Researcher: A proline set in a helix, beside a phenylalanine, marks this site on an ABM domain-containing protein from Aeromonadaceae. The binder is an antibody Fv.

The target is: MIKVIIERHIAEGLEKAYQEKIRALMLQITDRPGFLKGDAYRDVHHPNHFYVISNWENIECWERWQSSPGRQQLLGELAPFMESDEKCTVLALKVSYEAQPAKYARPTQTYSY

The starting design is: VH: EVQLQESGPSLVKPSQTLSLTCSVTGDSITSGRWSWIRKFPGNKLEYMGYINYNGFTNYHPSLKSRISITRDTSKNQYYLQLNSVTTEDTATYYCARLQVGYWGQGTSVTVSS VL: DIVLTQSPATLSVTPGDSVSLSCRASQSSIYPVHWYQQKSHESPRLLIKYTSKLNSGIPSRFSGSGSGTDFTLSINSVETEDFGMYFCQQQSGGQITFGGGTKLEIK

Computed backbone of the complex, before any changes:
């Protein structure tokens, strides 16, 4: 399983337009072979810095998407909002740590992924 | 300081292929988007296309059938090839990195029999 | 197909005048417009990016505004070095287009 982190710096004042566009474009990758999950984030301290964090079955599935005409088109549609190249980091899982079970009775919380 | 310099023939015959070189210094062409633009007699600008940091290309639809943009990262150069030229392709040709506003000096190309 | 229509084609002014140059897109969109200046025998110079952001090194007498289909480059108190051609540019998805230009000339 591969995790891919994409960082994008959006021009000041275009953040809302970018978010609307990326929301529509993310639907294009949900059918891609080997795509497992994708989440979009915004840096809480830099409101024009955005992240897409996705999980893929393997590196080959990611590379096939990365080199595809579909991804090239997606990048072309996002380029008007971007101040610079996106930064892409591809990670393989090395080790996992999980939180210990709660020791006290508390209201149940739902944890995000 | 980033500098771009166009080079190539100043005269090309109709039906031939126009080939231009952009030599880049002060930055790597593996970063950013590297464009070709031309200015016609009468001061009209036309965006022709680009090659991206990852080697993907994007072409203006009116030129798609006869344009090719390539690169040689070891020489830090990128190239324009325009097939089947006519006198209507007579223009000043610029290479540029539009995102940051860097342009070459431009090279005048005349298409004439 | 996006067309950018610039008006007027020519604008004659006296140094010290304030002027506005128009760029109209054929379709309304969320996409920004960029503005370039080109003087005779020179390469284009980026003035305004993302509709309203002044590019580094550009004098503050230049400003940009607009949205949808209507975009404006304003020059407050024109100086003699400001005469030349002005182009707007927009990228709408995968297509990049320049406007036809406005010539700013001395009256």
């Amino acid at each position: 399983m591969i995790k891919v982190i994409i960082e994008r710096h959006i021009a000041e004042g275009l953040e809302k337009a970018y978010q609307e566009k990326i929301r529509a474009l993310m639907l294009q990758i949900t059918d891609r072979p080997g795509f497992l999950k994708g989440d979009a984030y915004r840096d809480v301290h830099h409101p024009n810095h955005f992240y897409v964090i996705s999980n893929w079955e393997n590196i080959e599935c990611w590379e096939r998407w990365q080199s595809s005409p579909g991804r090239q088109q997606l990048l072309g549609e996002l380029a008007p909002f971007m101040e610079s190249d996106e930064k892409c980091t591809v990670l393989a899982l090395k080790v996992s740590y999980e939180a210990q079970p709660a020791k006290y009775a508390r209201p149940t919380q739902t944890y995000s992924y | 300081e980033v500098q771009l310099q166009e080079s190539g023939p100043s005269l090309v015959k109709p039906s031939q292929t126009l080939s231009l070189t952009c030599s880049v210094t002060g930055d790597s062409i593996t970063s950013g988007r590297w464009s070709w633009i031309r200015k016609f007699p009468g001061n009209k600008l036309e965006y022709m296309g680009y090659i991206n940091y990852n080697g993907f290309t994007n072409y203006h639809p009116s030129l798609k059938s006869r344009i090719s943009i390539t690169r040689d990262t070891s020489k830090n150069q990128y190239y324009l090839q325009l097939n089947s030229v006519t006198t209507e392709d007579t223009a000043t040709y610029y290479c540029a990195r539009l995102q940051v506003g860097y342009w070459g000096q431009g090279t005048s190309v005349t298409v004439s029999s | 197909d996006i067309v950018l229509t610039q008006s007027p084609a020519t604008l004659s002014v006296t140094p010290g005048d304030s002027v506005s140059l128009s760029c109209r897109a054929s379709q309304s969109s969320i996409y920004p417009v960029h503005w370039y200046q080109q003087k005779s025998h020179e390469s284009p110079r980026l003035l305004i990016k993302y509709t309203s952001k002044l590019n580094s090194g550009i004098p503050s007498r230049f400003s940009g505004s607009g949205s949808g289909t209507d975009f404006t480059l304003s020059i407050n108190s024109v100086e003699t070095e400001d005469f030349g051609m002005y182009f707007c540019q927009q990228q709408s998805g995968g297509q990049i287009t320049f406007g036809g230009g406005t010539k700013l000339e001395i009256k």

Modeller: All structures and shifts in binding here are computed, and none is checked by measurement. H: and L: mark the binder's heavy and light chains, and target residues have no prefix. Numbering runs sequentially along each chain, not by an antibody scheme.

Researcher: H:Arg33 grazes Ala79, and L:Ile30 rests against Ala17 and Phe81. What comes of H:R33W with L:I30L?

Modeller: Predicted affinity rises, and both mutations carry forward. The tryptophan covers Leu75 and Ala79, the leucine meets Ala17 and Glu20, and L:Pro32 picks up Phe81. Burying more nonpolar helix surface may help, though neither mutation can be credited alone.

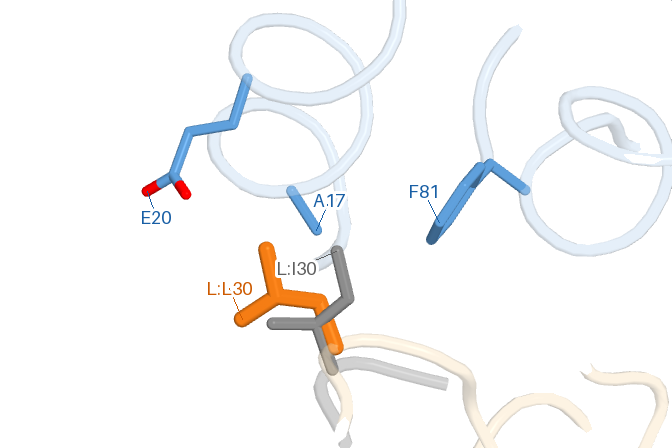
L:I30L, with the old side chain gray, the new one orange, and target residues Ala17, Glu20 and Phe81 blue. Dashes in these pictures mark polar contacts in a single prediction; the discussion ignores those that don't recur across predictions.

Researcher: And H:N52L with L:K53E? H:Asn52 hydrogen-bonds to Gln72, while L:Lys53 forms a salt bridge with Glu83.

Modeller: This variant is expected to be a weaker binder than the best design so far, and is dropped. The leucine only brushes Leu75, and the glutamate finds no lasting partner. Losing the salt bridge and placing like charges nearby is a plausible cause.

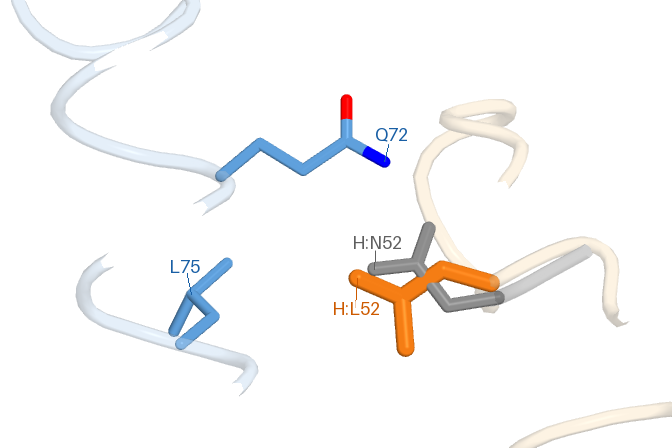
H:N52L with Gln72 and Leu75.

Researcher: In CDR-L1, L:Tyr31 hydrogen-bonds to Lys21 and the Glu77 backbone, L:Pro32 touches Leu14, and both cover Pro80 and Phe81. What about L:Y31D with L:P32Y?

Modeller: Predicted affinity falls sharply. The aspartate keeps only Phe81, the new tyrosine keeps only Pro80, and L:Leu30 loses its contacts. The loop probably no longer fits this nonpolar patch.

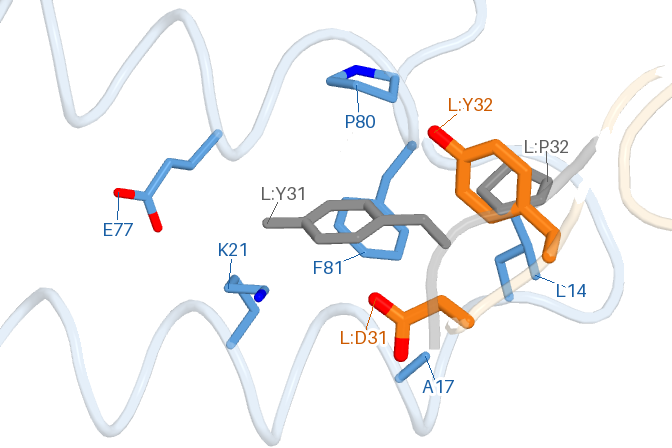
L:Y31D and L:P32Y with Leu14, Lys21, Pro80 and Phe81.

Researcher: H:Ser31 skims Asp85, and H:Trp33 lies on Leu75 and Ala79. How do H:S31K and H:W33T fare?

Modeller: Predicted affinity is about level, so neither is kept. The lysine also just skims Asp85, the threonine makes no steady contact, and L:Gln91 loses its bond to the Gly76 backbone. The contacts don't explain why those losses are tolerated.

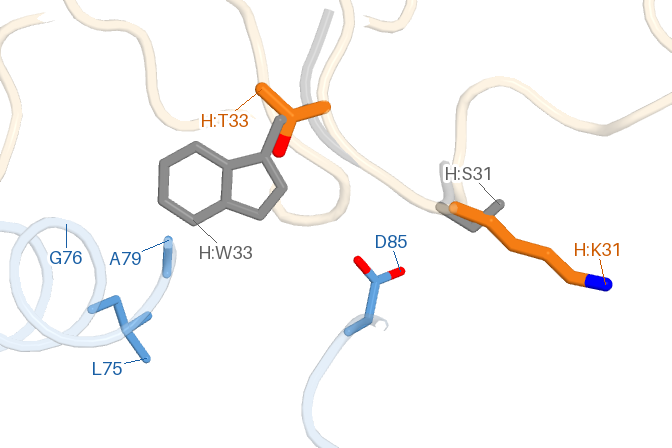
H:W33T and H:S31K with Leu75, Ala79 and Asp85.

Researcher: Suppose H:W33M replaces that same tryptophan, while H:N52L replaces Gln72's partner?

Modeller: Expected binding hardly moves, and the best design so far stands. The methionine has no steady contact, but H:Leu52 and H:Phe56 settle against Leu75, perhaps compensating. Since H:N52L is tolerated here, L:K53E looks the likelier cause of their earlier joint decline.

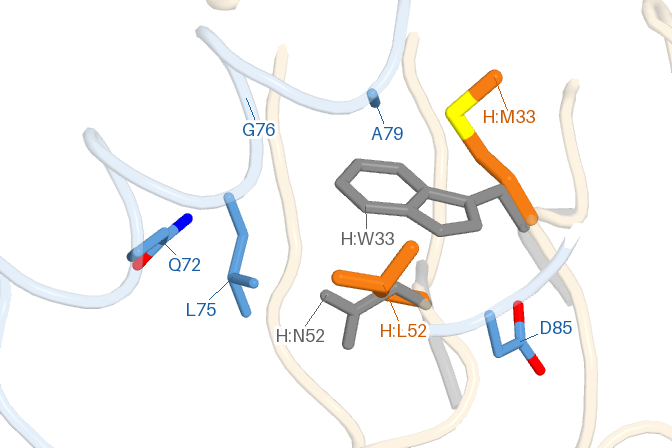
H:W33M and H:N52L with Gln72, Leu75 and Ala79.

Researcher: H:Gly32 bonds through its backbone to Asp85. L:Tyr50, in CDR-L2, contacts Ala11, Leu14 and Glu83 and hydrogen-bonds to the Met82 backbone. What follows H:G32K with L:Y50R?

Modeller: A weaker binder is expected. The lysine preserves the backbone bond, but the arginine retains only Ala11 and Leu14, and L:Pro32 leaves Leu14 and Phe81. A flexible, charged side chain may substitute poorly for the ring here.

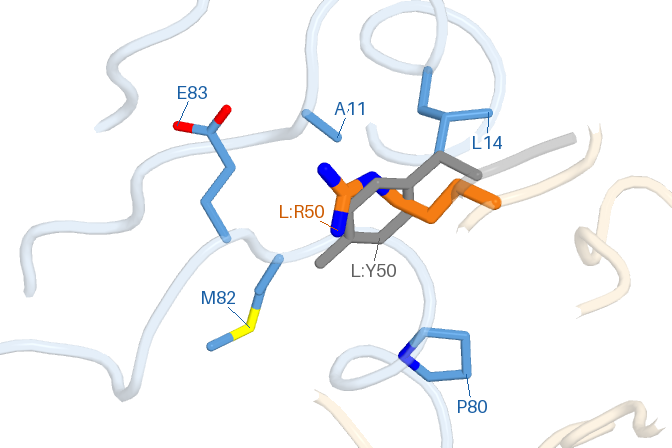
L:Y50R with Ala11, Leu14, Met82 and Glu83.

Researcher: Consider H:Y53R, L:L30I, L:P32I and L:K53T together. H:Tyr53 leans on Asp85, L:Leu30 on Ala17 and Glu20, and L:Pro32 on Leu14, Pro80 and Phe81, while L:Lys53 pairs with Glu83.

Modeller: Predicted affinity falls steeply. The antibody cannot be placed reliably on the target, so there are no contacts to show which mutation matters.

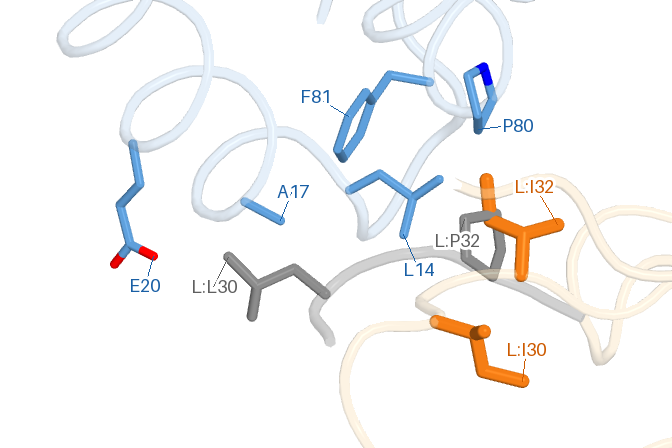
L:P32I and L:L30I with Leu14, Ala17, Glu20, Pro80 and Phe81.

Researcher: What of L:Y50S with L:G93K? The tyrosine spans Ala11, Leu14, Met82 and Glu83, and the glycine just reaches Gly76 and Glu77.

Modeller: Predicted affinity falls. The serine scarcely meets Ala11 and Leu14, and the lysine only grazes Glu77. Serine is probably too short to bridge the two target loops.

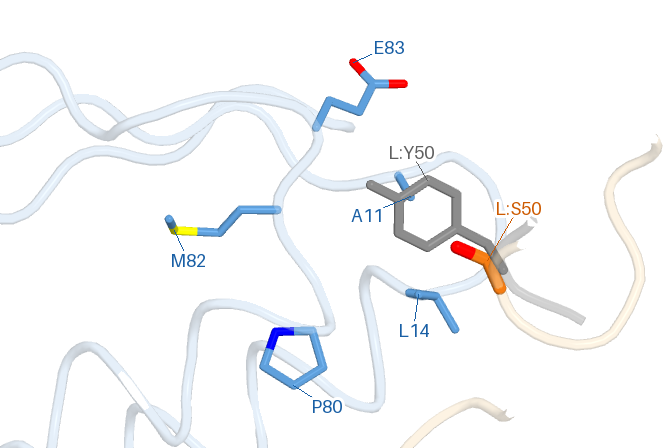
L:Y50S with Ala11, Leu14, Met82 and Glu83.

Researcher: H:Tyr53 touches Asp85, H:Phe56 touches Gln72, H:Gln99 bonds to the Met82 backbone, and L:Ser52 has no steady partner. How about H:Y53S, H:F56Y, H:Q99W and L:S52K?

Modeller: This is expected to be a stronger binder, and becomes the best design so far. H:Trp99, in CDR-H3, hydrogen-bonds to the backbones of Ala79 and Met82 and lies along both, plus Glu83, Ser84 and Asp85. H:Ser53 and H:Trp33 bond to Asp85, H:Asn54 bonds to Gln72, and H:Tyr56 adds Pro69, while L:Lys52 stays unengaged. The broad indole ring plausibly contributes, but the four mutations share the result.

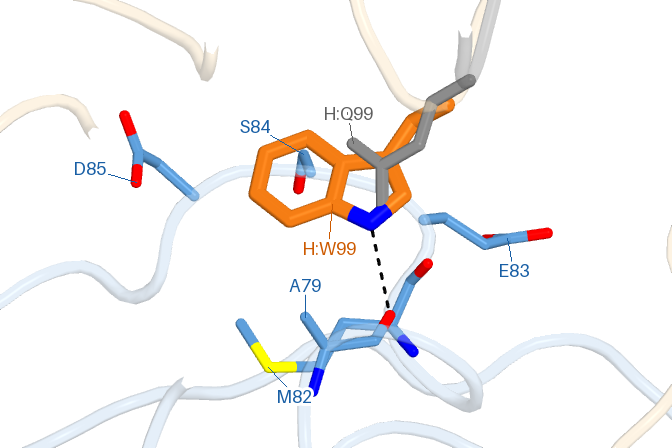
H:Q99W with Ala79, Met82, Glu83, Ser84 and Asp85.

Researcher: From there, take H:S53R, L:Y31G, L:Y50L and L:K53Y. The outgoing residues bond to Asp85, Lys21, Met82 and Glu83, respectively.

Modeller: A much weaker binder is predicted, and the pose shifts. The arginine forms a salt bridge with Asp85 and the leucine meets Leu14, Pro80 and Phe81, but L:Gly31 and L:Tyr53 hold nothing steadily. One new charge pair apparently cannot offset the light chain's losses.

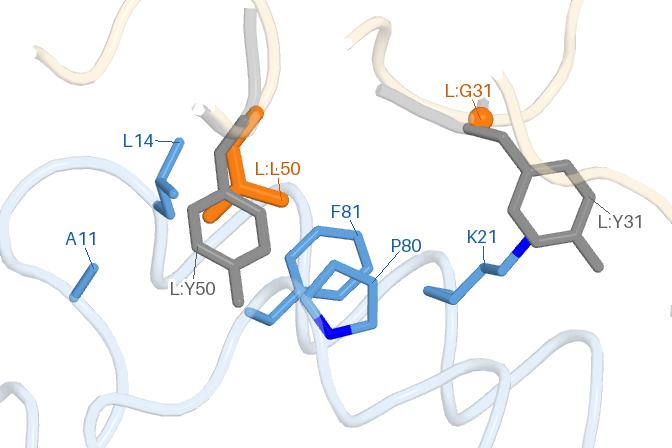
L:Y50L and L:Y31G with Leu14, Lys21, Pro80 and Phe81, the old binder overlaid on the new pose.

Researcher: And L:L30Y with L:Y50M? The leucine sits on Ala17 and Glu20, and the tyrosine links Ala11 and Leu14 to Met82 and Glu83.

Modeller: Predicted affinity falls a long way. L:Tyr30 bonds to Glu20 and touches Ala17 and Phe81. The methionine keeps the old neighbours but lacks the Met82 hydrogen bond, and the bonds from L:Tyr31 to Lys21 and H:Ser53 to Asp85 also vanish. Packing alone may not replace those polar links.

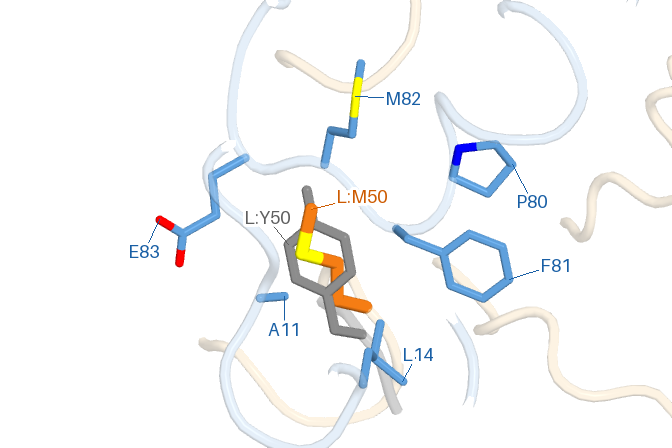
L:Y50M with Ala11, Leu14, Met82 and Glu83.

Researcher: H:Asn52 bonds to Gln72, and H:Trp99 covers Ala79 and the loop from Met82 to Asp85. What do H:N52Q and H:W99S do?

Modeller: The variant is expected to be a far weaker binder. Glutamine preserves the Gln72 bond, whereas serine loses the tryptophan's hold, and H:Trp33 releases Asp85. Uncovering that loop is the likelier cause.

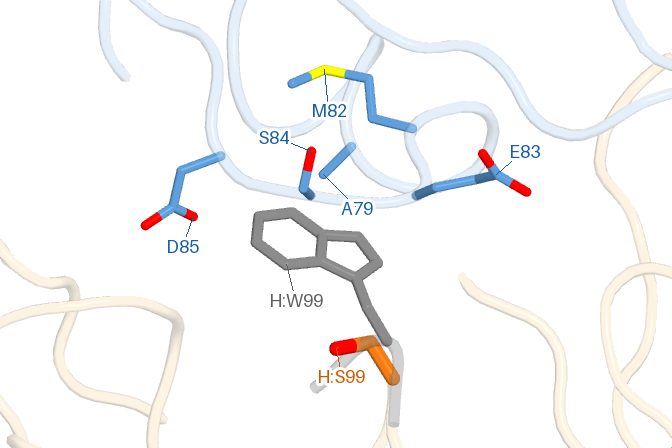
H:W99S with Ala79, Met82, Glu83, Ser84 and Asp85.

Researcher: H:Y56F and H:W99Q restore two starting residues, replacing the tyrosine on Pro69 and Gln72 and the tryptophan along that loop. What happens?

Modeller: Predicted affinity falls. Phenylalanine keeps only Gln72, and glutamine merely brushes Ala79, Pro80 and Met82. Nearby hydrogen bonds to Asp85 and Gln72 disappear, suggesting that the replaced residues also help position their neighbours.

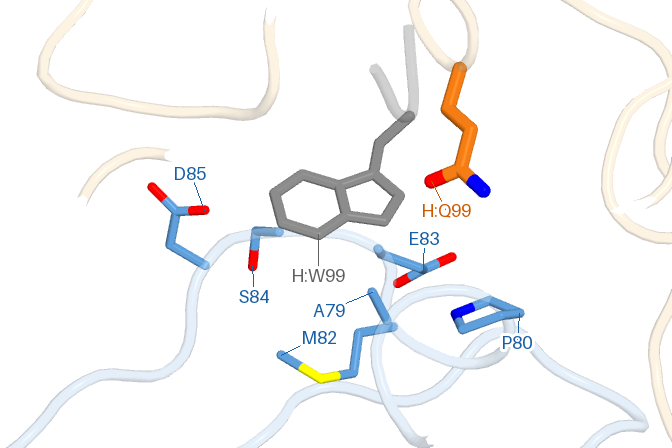
H:W99Q with Ala79, Pro80, Met82 and Asp85.

Researcher: What about L:Y31F with L:Y50S? The first tyrosine bonds to Lys21 and covers Pro80 and Phe81, and the second bonds to Met82.

Modeller: There is a large fall in predicted affinity. Phenylalanine contacts Lys21, Glu77, Pro80 and Phe81 but has no hydroxyl to bond with, and serine makes only glancing contact. The fall exceeds that of the earlier L:Y50S variant, hinting that the L:Tyr31 hydroxyl matters, although the backgrounds differ.

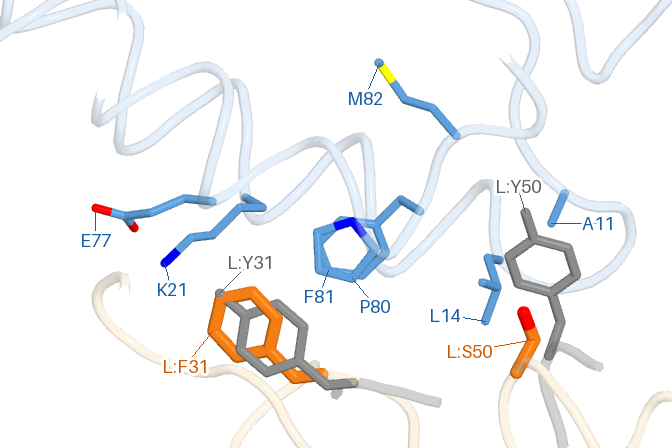
L:Y31F and L:Y50S with Leu14, Lys21, Pro80, Phe81 and Met82.

Researcher: How do L:Y31D, L:P32L, L:Q91P and L:G93N fare? The first three old residues all touch Pro80, and the glycine skims Gly76 and Glu77.

Modeller: Expected binding is much weaker. The aspartate and asparagine make no stable contact, the leucine holds Leu14 and Phe81 without Pro80, and the new proline keeps Pro80. Again, disrupting CDR-L1's fit seems a likely reason.

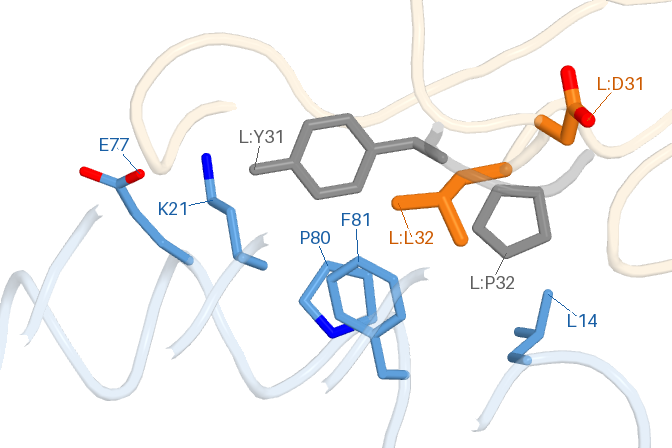
L:P32L and L:Y31D with Leu14, Lys21, Pro80 and Phe81.

Researcher: H:Trp33 now covers Leu75, Gly76 and Ala79 and bonds to Asp85, while L:Gly93 still skims Gly76 and Glu77. What of H:W33H with L:G93K?

Modeller: Predicted affinity falls. Histidine barely reaches Gly76 and Ala79, lysine has no steady partner, and H:Ser53 and L:Tyr31 lose their hydrogen bonds. The tryptophan, replaceable earlier, may matter more now that it bonds to Asp85, or the lysine may be responsible.

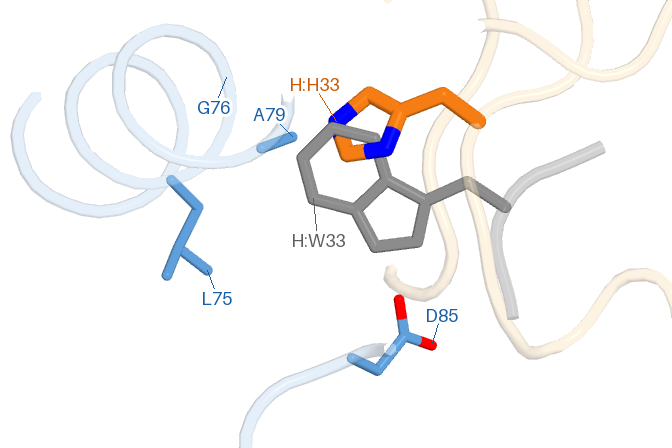
H:W33H with Leu75, Gly76, Ala79 and Asp85.

Researcher: Which design is best overall?

Modeller: The one carrying H:R33W, H:Y53S, H:F56Y, H:Q99W, L:I30L and L:S52K. It is expected to be a far stronger binder than the start, with moderate confidence in its modelled interface.

Its sequence is: VH: EVQLQESGPSLVKPSQTLSLTCSVTGDSITSGWWSWIRKFPGNKLEYMGYINSNGYTNYHPSLKSRISITRDTSKNQYYLQLNSVTTEDTATYYCARLWVGYWGQGTSVTVSS VL: DIVLTQSPATLSVTPGDSVSLSCRASQSSLYPVHWYQQKSHESPRLLIKYTKKLNSGIPSRFSGSGSGTDFTLSINSVETEDFGMYFCQQQSGGQITFGGGTKLEIK

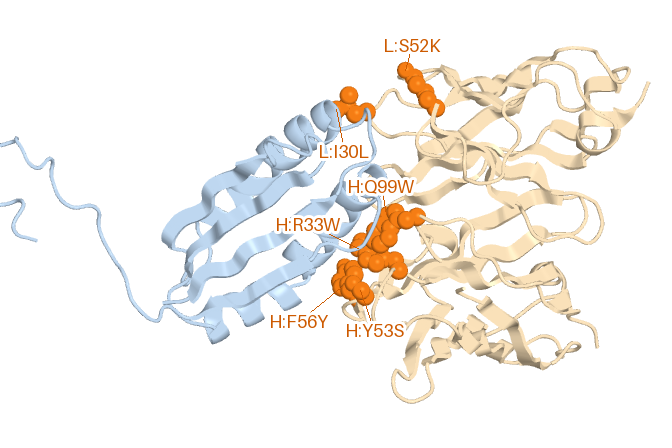
The whole final complex, with the target pale blue, the binder pale orange, and side chains that differ from the start as orange spheres.

Researcher: What does this target want from a binder?

Modeller: The predictions favor aromatic side chains that both pack and hydrogen-bond: H:Trp99 along the loop from Met82 to Asp85, L:Tyr50 between Leu14 and Met82, and L:Tyr31 reaching Lys21 while covering Pro80 and Phe81 with compact L:Pro32. Around them, they favor a positive charge at L:Lys53 for Glu83, hydrogen-bond donors at H:Trp33 and H:Ser53 for Asp85, and the H:Tyr56 ring against Pro69 and Gln72. Because the mutations come in groups, these individual roles are inferences. The predictions disfavor shrinking H:Trp99, enlarging L:Pro32, giving up the salt bridge, or exchanging either light-chain tyrosine for a small, charged or purely nonpolar residue.